User: What is the target?

Expert: It is ATP synthase subunit delta from Mycoplasmopsis pulmonis, or possibly one domain of it.

User: The target sequence is: MIDNHYVQSSAKALSQIAFEEKKEKLFLNQLFIIKNIFSYNPEVVEYLASGSIKLENKKKFIEEIFDLIEPLILNFLLMAVEDNKIKYLDNIFLKAILTINKKLNIENGIIYTTLKLSDKKLLEIEKKLSVFLKKEVKLLNLIDKELISGYEIQVGDFKQRNNVASWIDQMALSIKKGD

The starting design, a 65-residue minibinder, is: MSKKEKERKEFSEEMKKIRKELNKEVKEELEKNGKLSPETIEKLNEYVKTFLEKYPKLYGDDEDE

Folding the sequences together gives this model.
Amino acid sequence: MIDNHYVQSSAKALSQIAFEEKKEKLFLNQLFIIKNIFSYNPEVVEYLASGSIKLENKKKFIEEIFDLIEPLILNFLLMAVEDNKIKYLDNIFLKAILTINKKLNIENGIIYTTLKLSDKKLLEIEKKLSVFLKKEVKLLNLIDKELISGYEIQVGDFKQRNNVASWIDQMALSIKKGD
Amino acid sequence: MSKKEKERKEFSEEMKKIRKELNKEVKEELEKNGKLSPETIEKLNEYVKTFLEKYPKLYGDDEDE
């Protein structure tokens, strides 16, 4: 279910809660943390989605690793495990993050690379690009192995490739060296 | 106490120590900066990996599915 109604409704609900509670920045950070953990530890998703694991063990697992997280987000995770919807969380959180960023006037962007960037490198690029564009920028790293060079960045109306002006070219060269 | 119960107790105490230190760092960074540093995110990922490696084996992980 690529355009899953559950994913879109859940992302809308999370973003609305963030706005109503006036915790937009907190939600952005915590949704990113949880998304990062699932991305770096795909076995967590497999464990939580397993039909052979007792629900109470899954809930305890979540409470142990996510007890630092805003209670409303934690409660959403627990419900997703109960409903066997944990495999949709990456897409739900992605859409929620993008929705909250848009409400906060944060520029969402995409950086295409041939190899996945580390979280540290992506944060460096976001900071440099934010200074360059004079806007707060958040990037999603997507892999495109058919790139002619090692990168392409798209943020709002800004679009840069291998023939980018001085500052961006220097940043792109740093990406190639830092992969 | 059984061997398994002793192992669960030792694991729980070890993870609690790590989690307490990590929770302090996370709380301080969120309060000061509104976000976590990449280094703290790495520590969270390491904690989760360690927990995932040990927790299912100690608490009834299903071996045949």

Where is the site?

Expert: It is a mostly helical surface, chiefly between target N29 and L68. Every structure and binding outcome here is computed, not measured.

User: The first trial is Y55F, in the binder's second helix. The starting design has no reliable pose, so Y55 has no assignable contacts. Is the variant expected to bind less well?

Expert: No, far better binding is predicted, and this becomes the running best. F55 rests against target Y47, K60 and F61. Removing the hydroxyl probably suits this largely nonpolar patch.

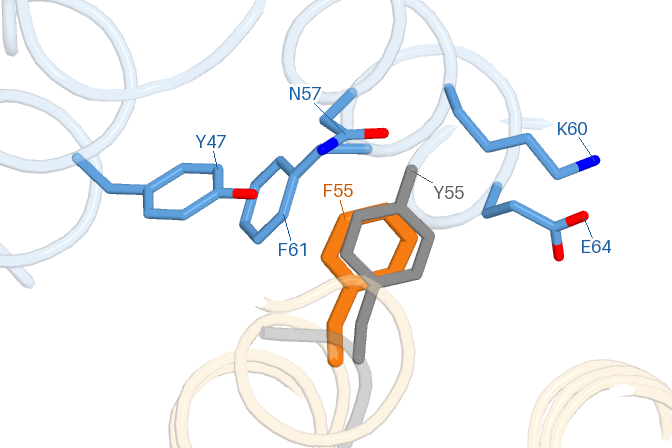
Y55F near target Y47, K60 and F61, with the old side chain gray, the new one orange and target residues blue. Dashes in these pictures mark polar contacts in a single prediction; the text counts only contacts that most of the models share.

User: Next come P38L and F55Y. In the second helix, P38 touches target K116, and F55 occupies that patch. I need a binder at least as good as the running best. Does this qualify?

Expert: No, it is predicted to fall short. L38 finds no lasting contact, while Y55 keeps the ring contacts and hydrogen-bonds to target N57's backbone. Tyrosine can therefore fit here, and either replacement could be responsible.

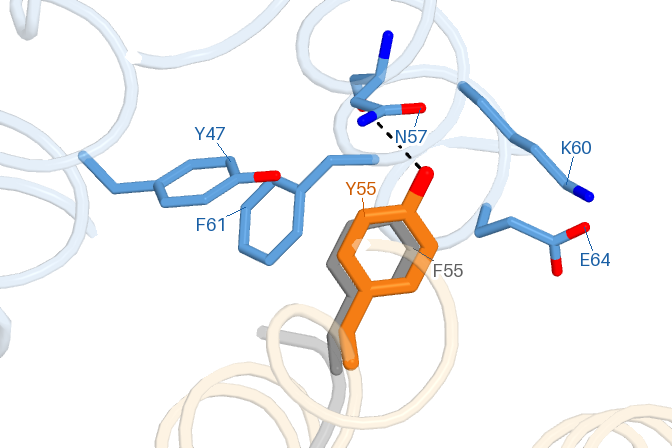
F55Y near target Y47, N57, K60 and F61.

User: Is F55H, at the same patch, predicted to strengthen or weaken binding?

Expert: It is predicted to weaken it greatly, leaving no reliable pose. Histidine's smaller, more polar ring probably covers the patch poorly.

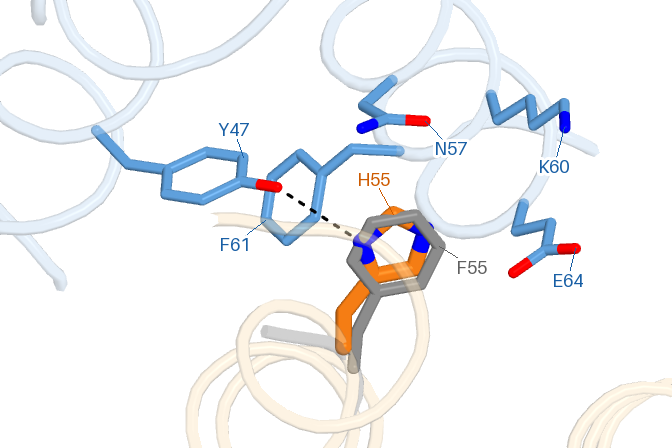
F55H near target Y47, K60 and F61.

User: In the first helix, S12 hydrogen-bonds to target E64, while R19 bonds to E64's backbone and forms a salt bridge with target D67. Do S12H and R19W together strengthen predicted binding?

Expert: No, predicted binding gets weaker. H12 rests on E64, and W19 spreads over target I33, I37, F66, D67 and L68, bonding to D67's backbone. The added packing may not repay the lost polar interactions.

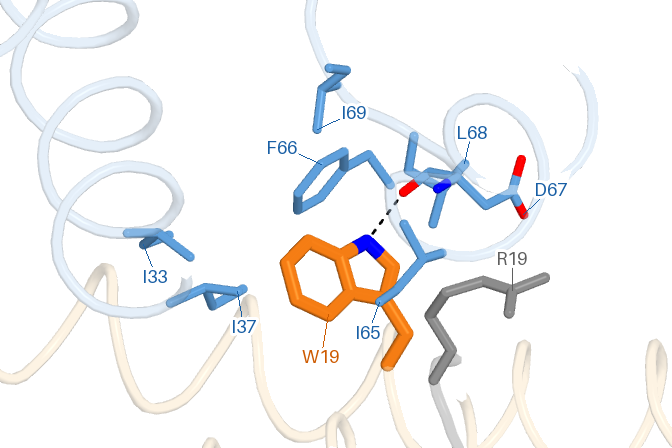
R19W near target I33, I37, F66, D67 and L68.

User: L52, in the second helix, lies against target E43, V44, Y47 and F61. Is the L52N variant expected to bind less well than the running best?

Expert: Yes, far weaker binding is predicted, with no dependable pose. A polar amide is probably costly to bury here.

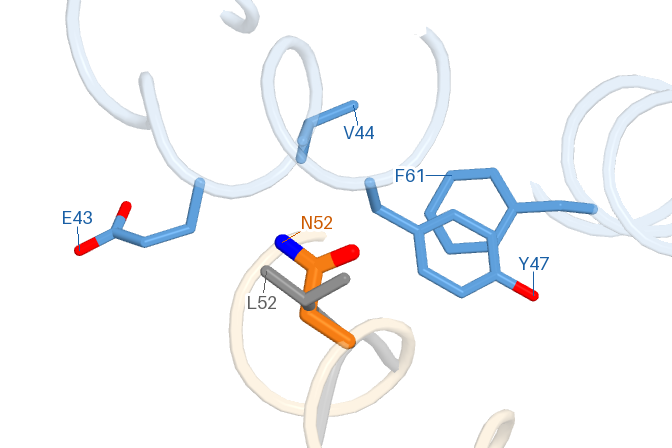
L52N, laid onto the earlier design's pose, near target E43, V44, Y47 and F61.

User: S12 bonds to target E64, and K49, in the second helix, grazes target N41. Does S12V with K49N at least match the running best?

Expert: No, it is predicted to fall far short, without a reliable pose. Valine and asparagine both favor helices only weakly, which may matter, but their effects cannot be separated.

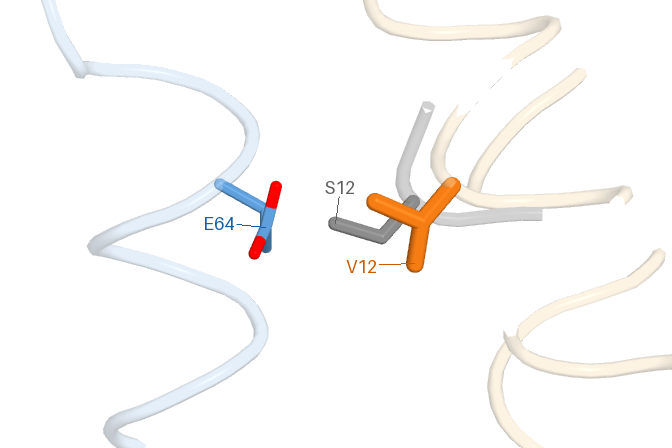
S12V near target E64.

User: Is F55I, replacing the ring against target Y47, K60 and F61, predicted to strengthen or weaken binding?

Expert: It is predicted to weaken it sharply, with no settled pose. Hydrophobicity alone seems insufficient, and a broad, flat ring probably matters.

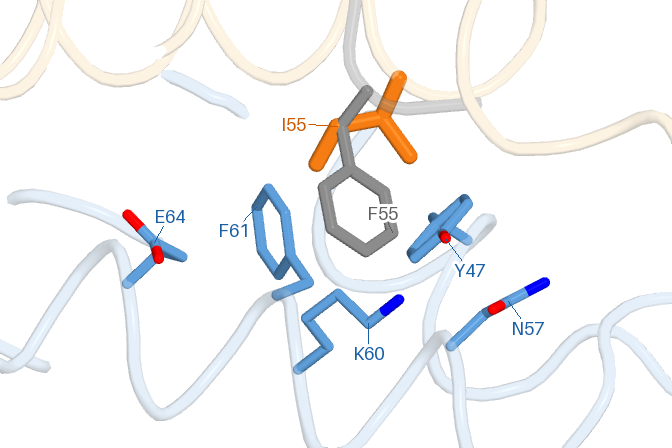
F55I near target Y47, K60 and F61.

User: P38 touches target K116, and L52 meets target E43, V44, Y47 and F61. Do P38A and L52F together strengthen predicted binding?

Expert: Yes, predicted binding strengthens, and both enter the running best. A38 only brushes target N141. F52 keeps leucine's partners, perhaps filling the space better, and binder R19 gains a salt bridge with target E64. This trial cannot divide the credit.

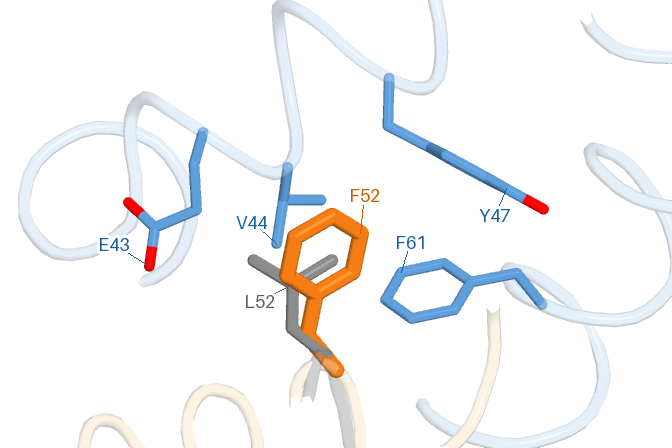
L52F near target E43, V44, Y47 and F61.

User: N23, in the first helix, touches target L68, and G34, in the connecting loop, grazes target N29. Is the variant with N23Q and G34Q expected to bind less well?

Expert: Yes, weaker binding is predicted. Q23 adds a hydrogen bond to L68's backbone, and Q34 skims target K25, N29 and K138. These contacts don't explain the decline, though the loop may need glycine's flexibility.

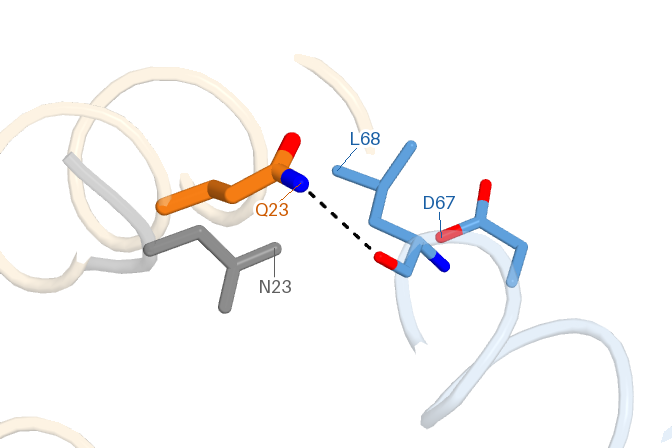
N23Q near target D67 and L68.

User: F52L restores leucine where the ring meets target E43, V44, Y47 and F61. Does it at least equal the running best?

Expert: No, it is predicted to fall short, although leucine touches the same residues. With A38 retained, this isolates a benefit from phenylalanine, probably fuller packing.

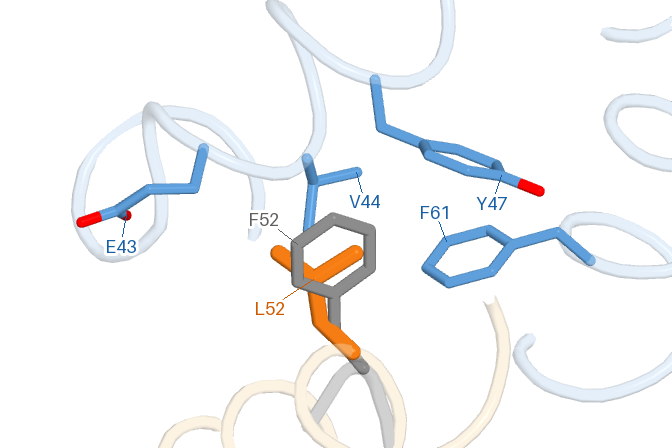
F52L near target E43, V44, Y47 and F61.

User: Is S12H alone, replacing the serine bonded to target E64, predicted to strengthen or weaken binding?

Expert: Neither; predicted binding stays about the same, so S12 remains. H12 leans on E64 without the hydrogen bond, which appears dispensable. That points toward R19W as the cause of their earlier joint decline.

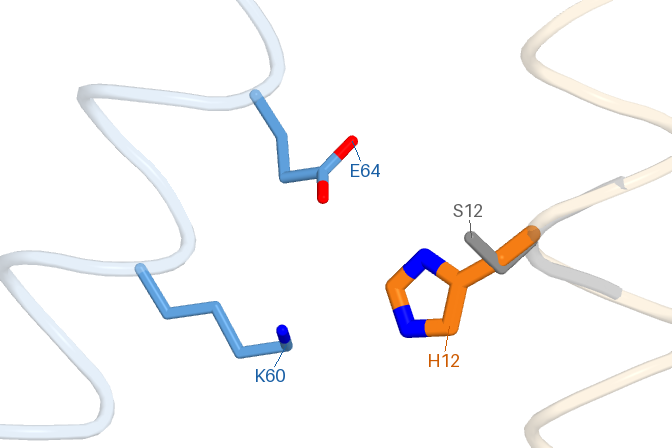
S12H near target K60 and E64, with the old binder laid onto the new pose.

User: The binder's own Y47, in the second helix, rests on target I65. Does Y47K strengthen predicted binding?

Expert: No, predicted binding gets much weaker. K47 holds no steady target contact. The ring may cover I65 or support the binder's fold in a way flexible, charged lysine cannot.

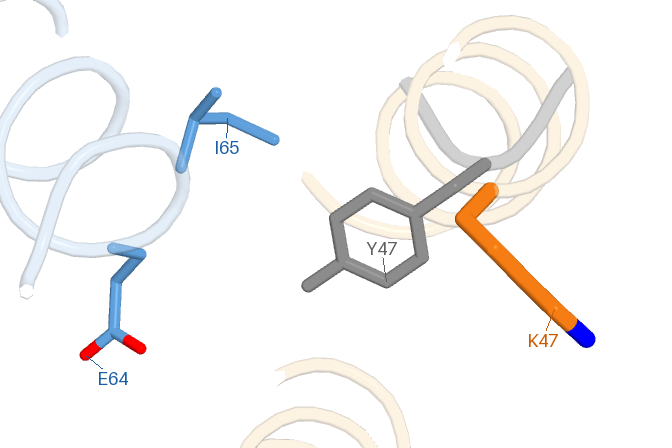
Binder Y47K near target E64 and I65.

User: I41, also in the second helix, touches target L140. Is the I41Q variant expected to bind less well than the running best?

Expert: No, better binding is predicted, and Q41 joins the running best. It hydrogen-bonds to target I33's backbone and lies against target N36, while binder L44 gains contact with target I37. The amide probably suits this more polar spot.

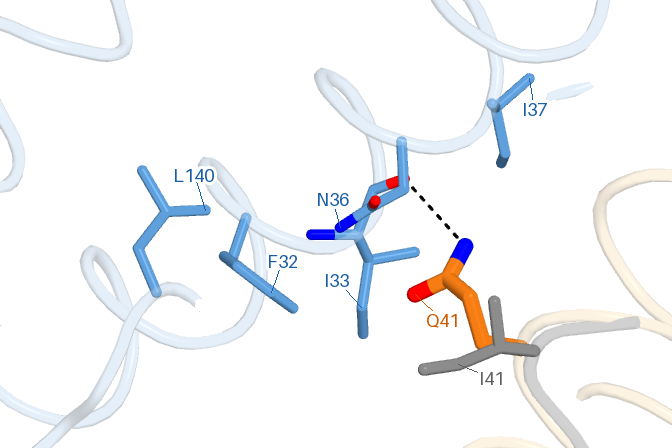
I41Q near target I33, N36, I37 and L140.

User: S12 still bonds to target E64. Does S12H on this background meet the bar of the running best?

Expert: Yes, it is predicted roughly to match it, but is not carried forward. H12 again rests on E64, apparently an even trade.

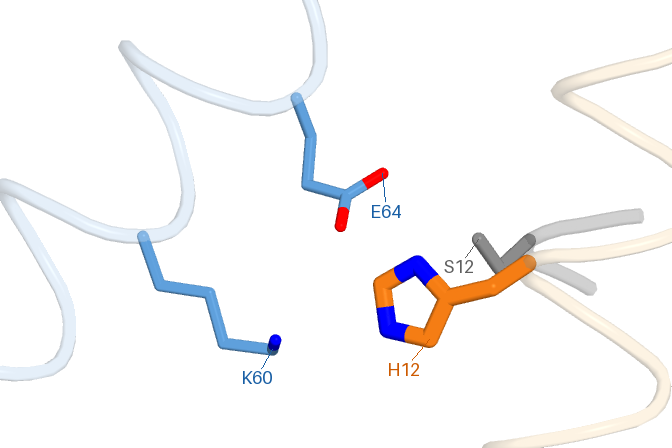
S12H near target K60 and E64.

User: E46, in the second helix, touches and hydrogen-bonds to target Y40, and S12 bonds to target E64. Is S12H with E46Q predicted to strengthen or weaken binding?

Expert: Neither; the prediction is comparable, and neither replacement is kept. H12 touches target K60 and E64. Q46 preserves the bond to Y40, suggesting that it needs no charge.

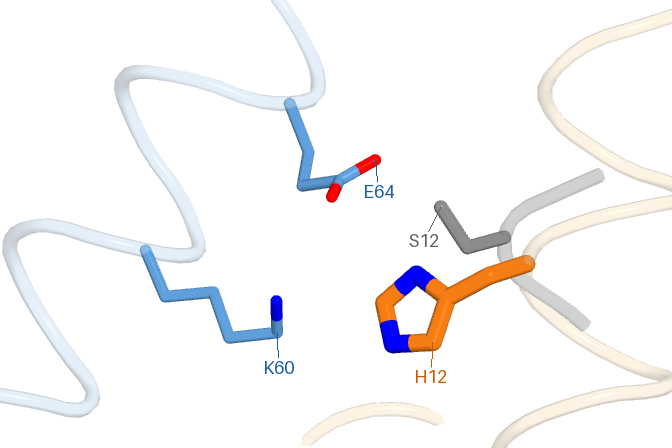
S12H near target K60 and E64.

User: D62, in the binder's tail, has no lasting target contact. Does D62N strengthen predicted binding?

Expert: No, predicted binding stays about the same, so D62 remains. N62 also stays clear of the target, which probably explains the small difference.

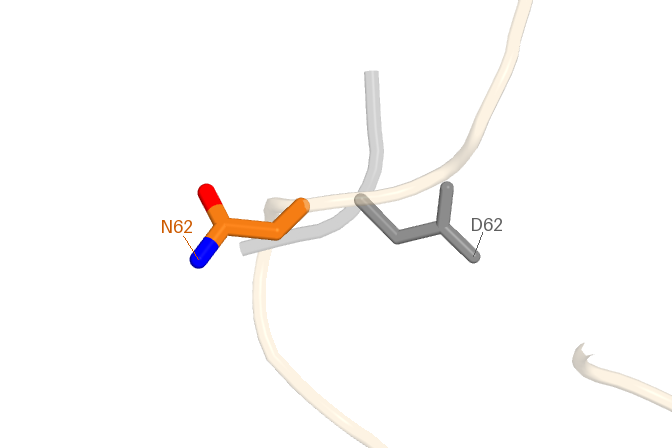
D62N, with no target residue close enough to draw.

User: Which design is best overall?

Expert: The one carrying P38A, I41Q, L52F and Y55F, with a confidently modelled interface and far better predicted binding than the start: MSKKEKERKEFSEEMKKIRKELNKEVKEELEKNGKLSAETQEKLNEYVKTFFEKFPKLYGDDEDE

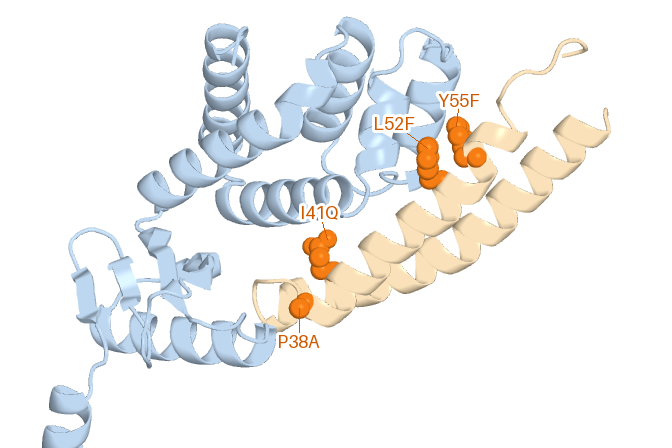
The final complex, with the target pale blue, the binder pale orange and side chains that differ from the start as orange spheres.

User: What does this target want from a binder?

Expert: The predictions favor phenylalanines at binder positions 52 and 55, against the patch around target Y47 and F61, with binder V48 and F51 extending the packing over target I65. They also favor keeping the binder's tyrosine at 47.

Around that core, they favor glutamine at 41 to reach target I33's backbone and, less certainly, arginine at 19 to pair with target E64 and D67. Binder position 12 accepts serine or histidine, and 46 and 62 tolerate neutral amides.

They argue against asparagine at 52, histidine or isoleucine at 55, lysine at 47 and probably tryptophan at 19. Extra contacts alone do not guarantee better predicted binding.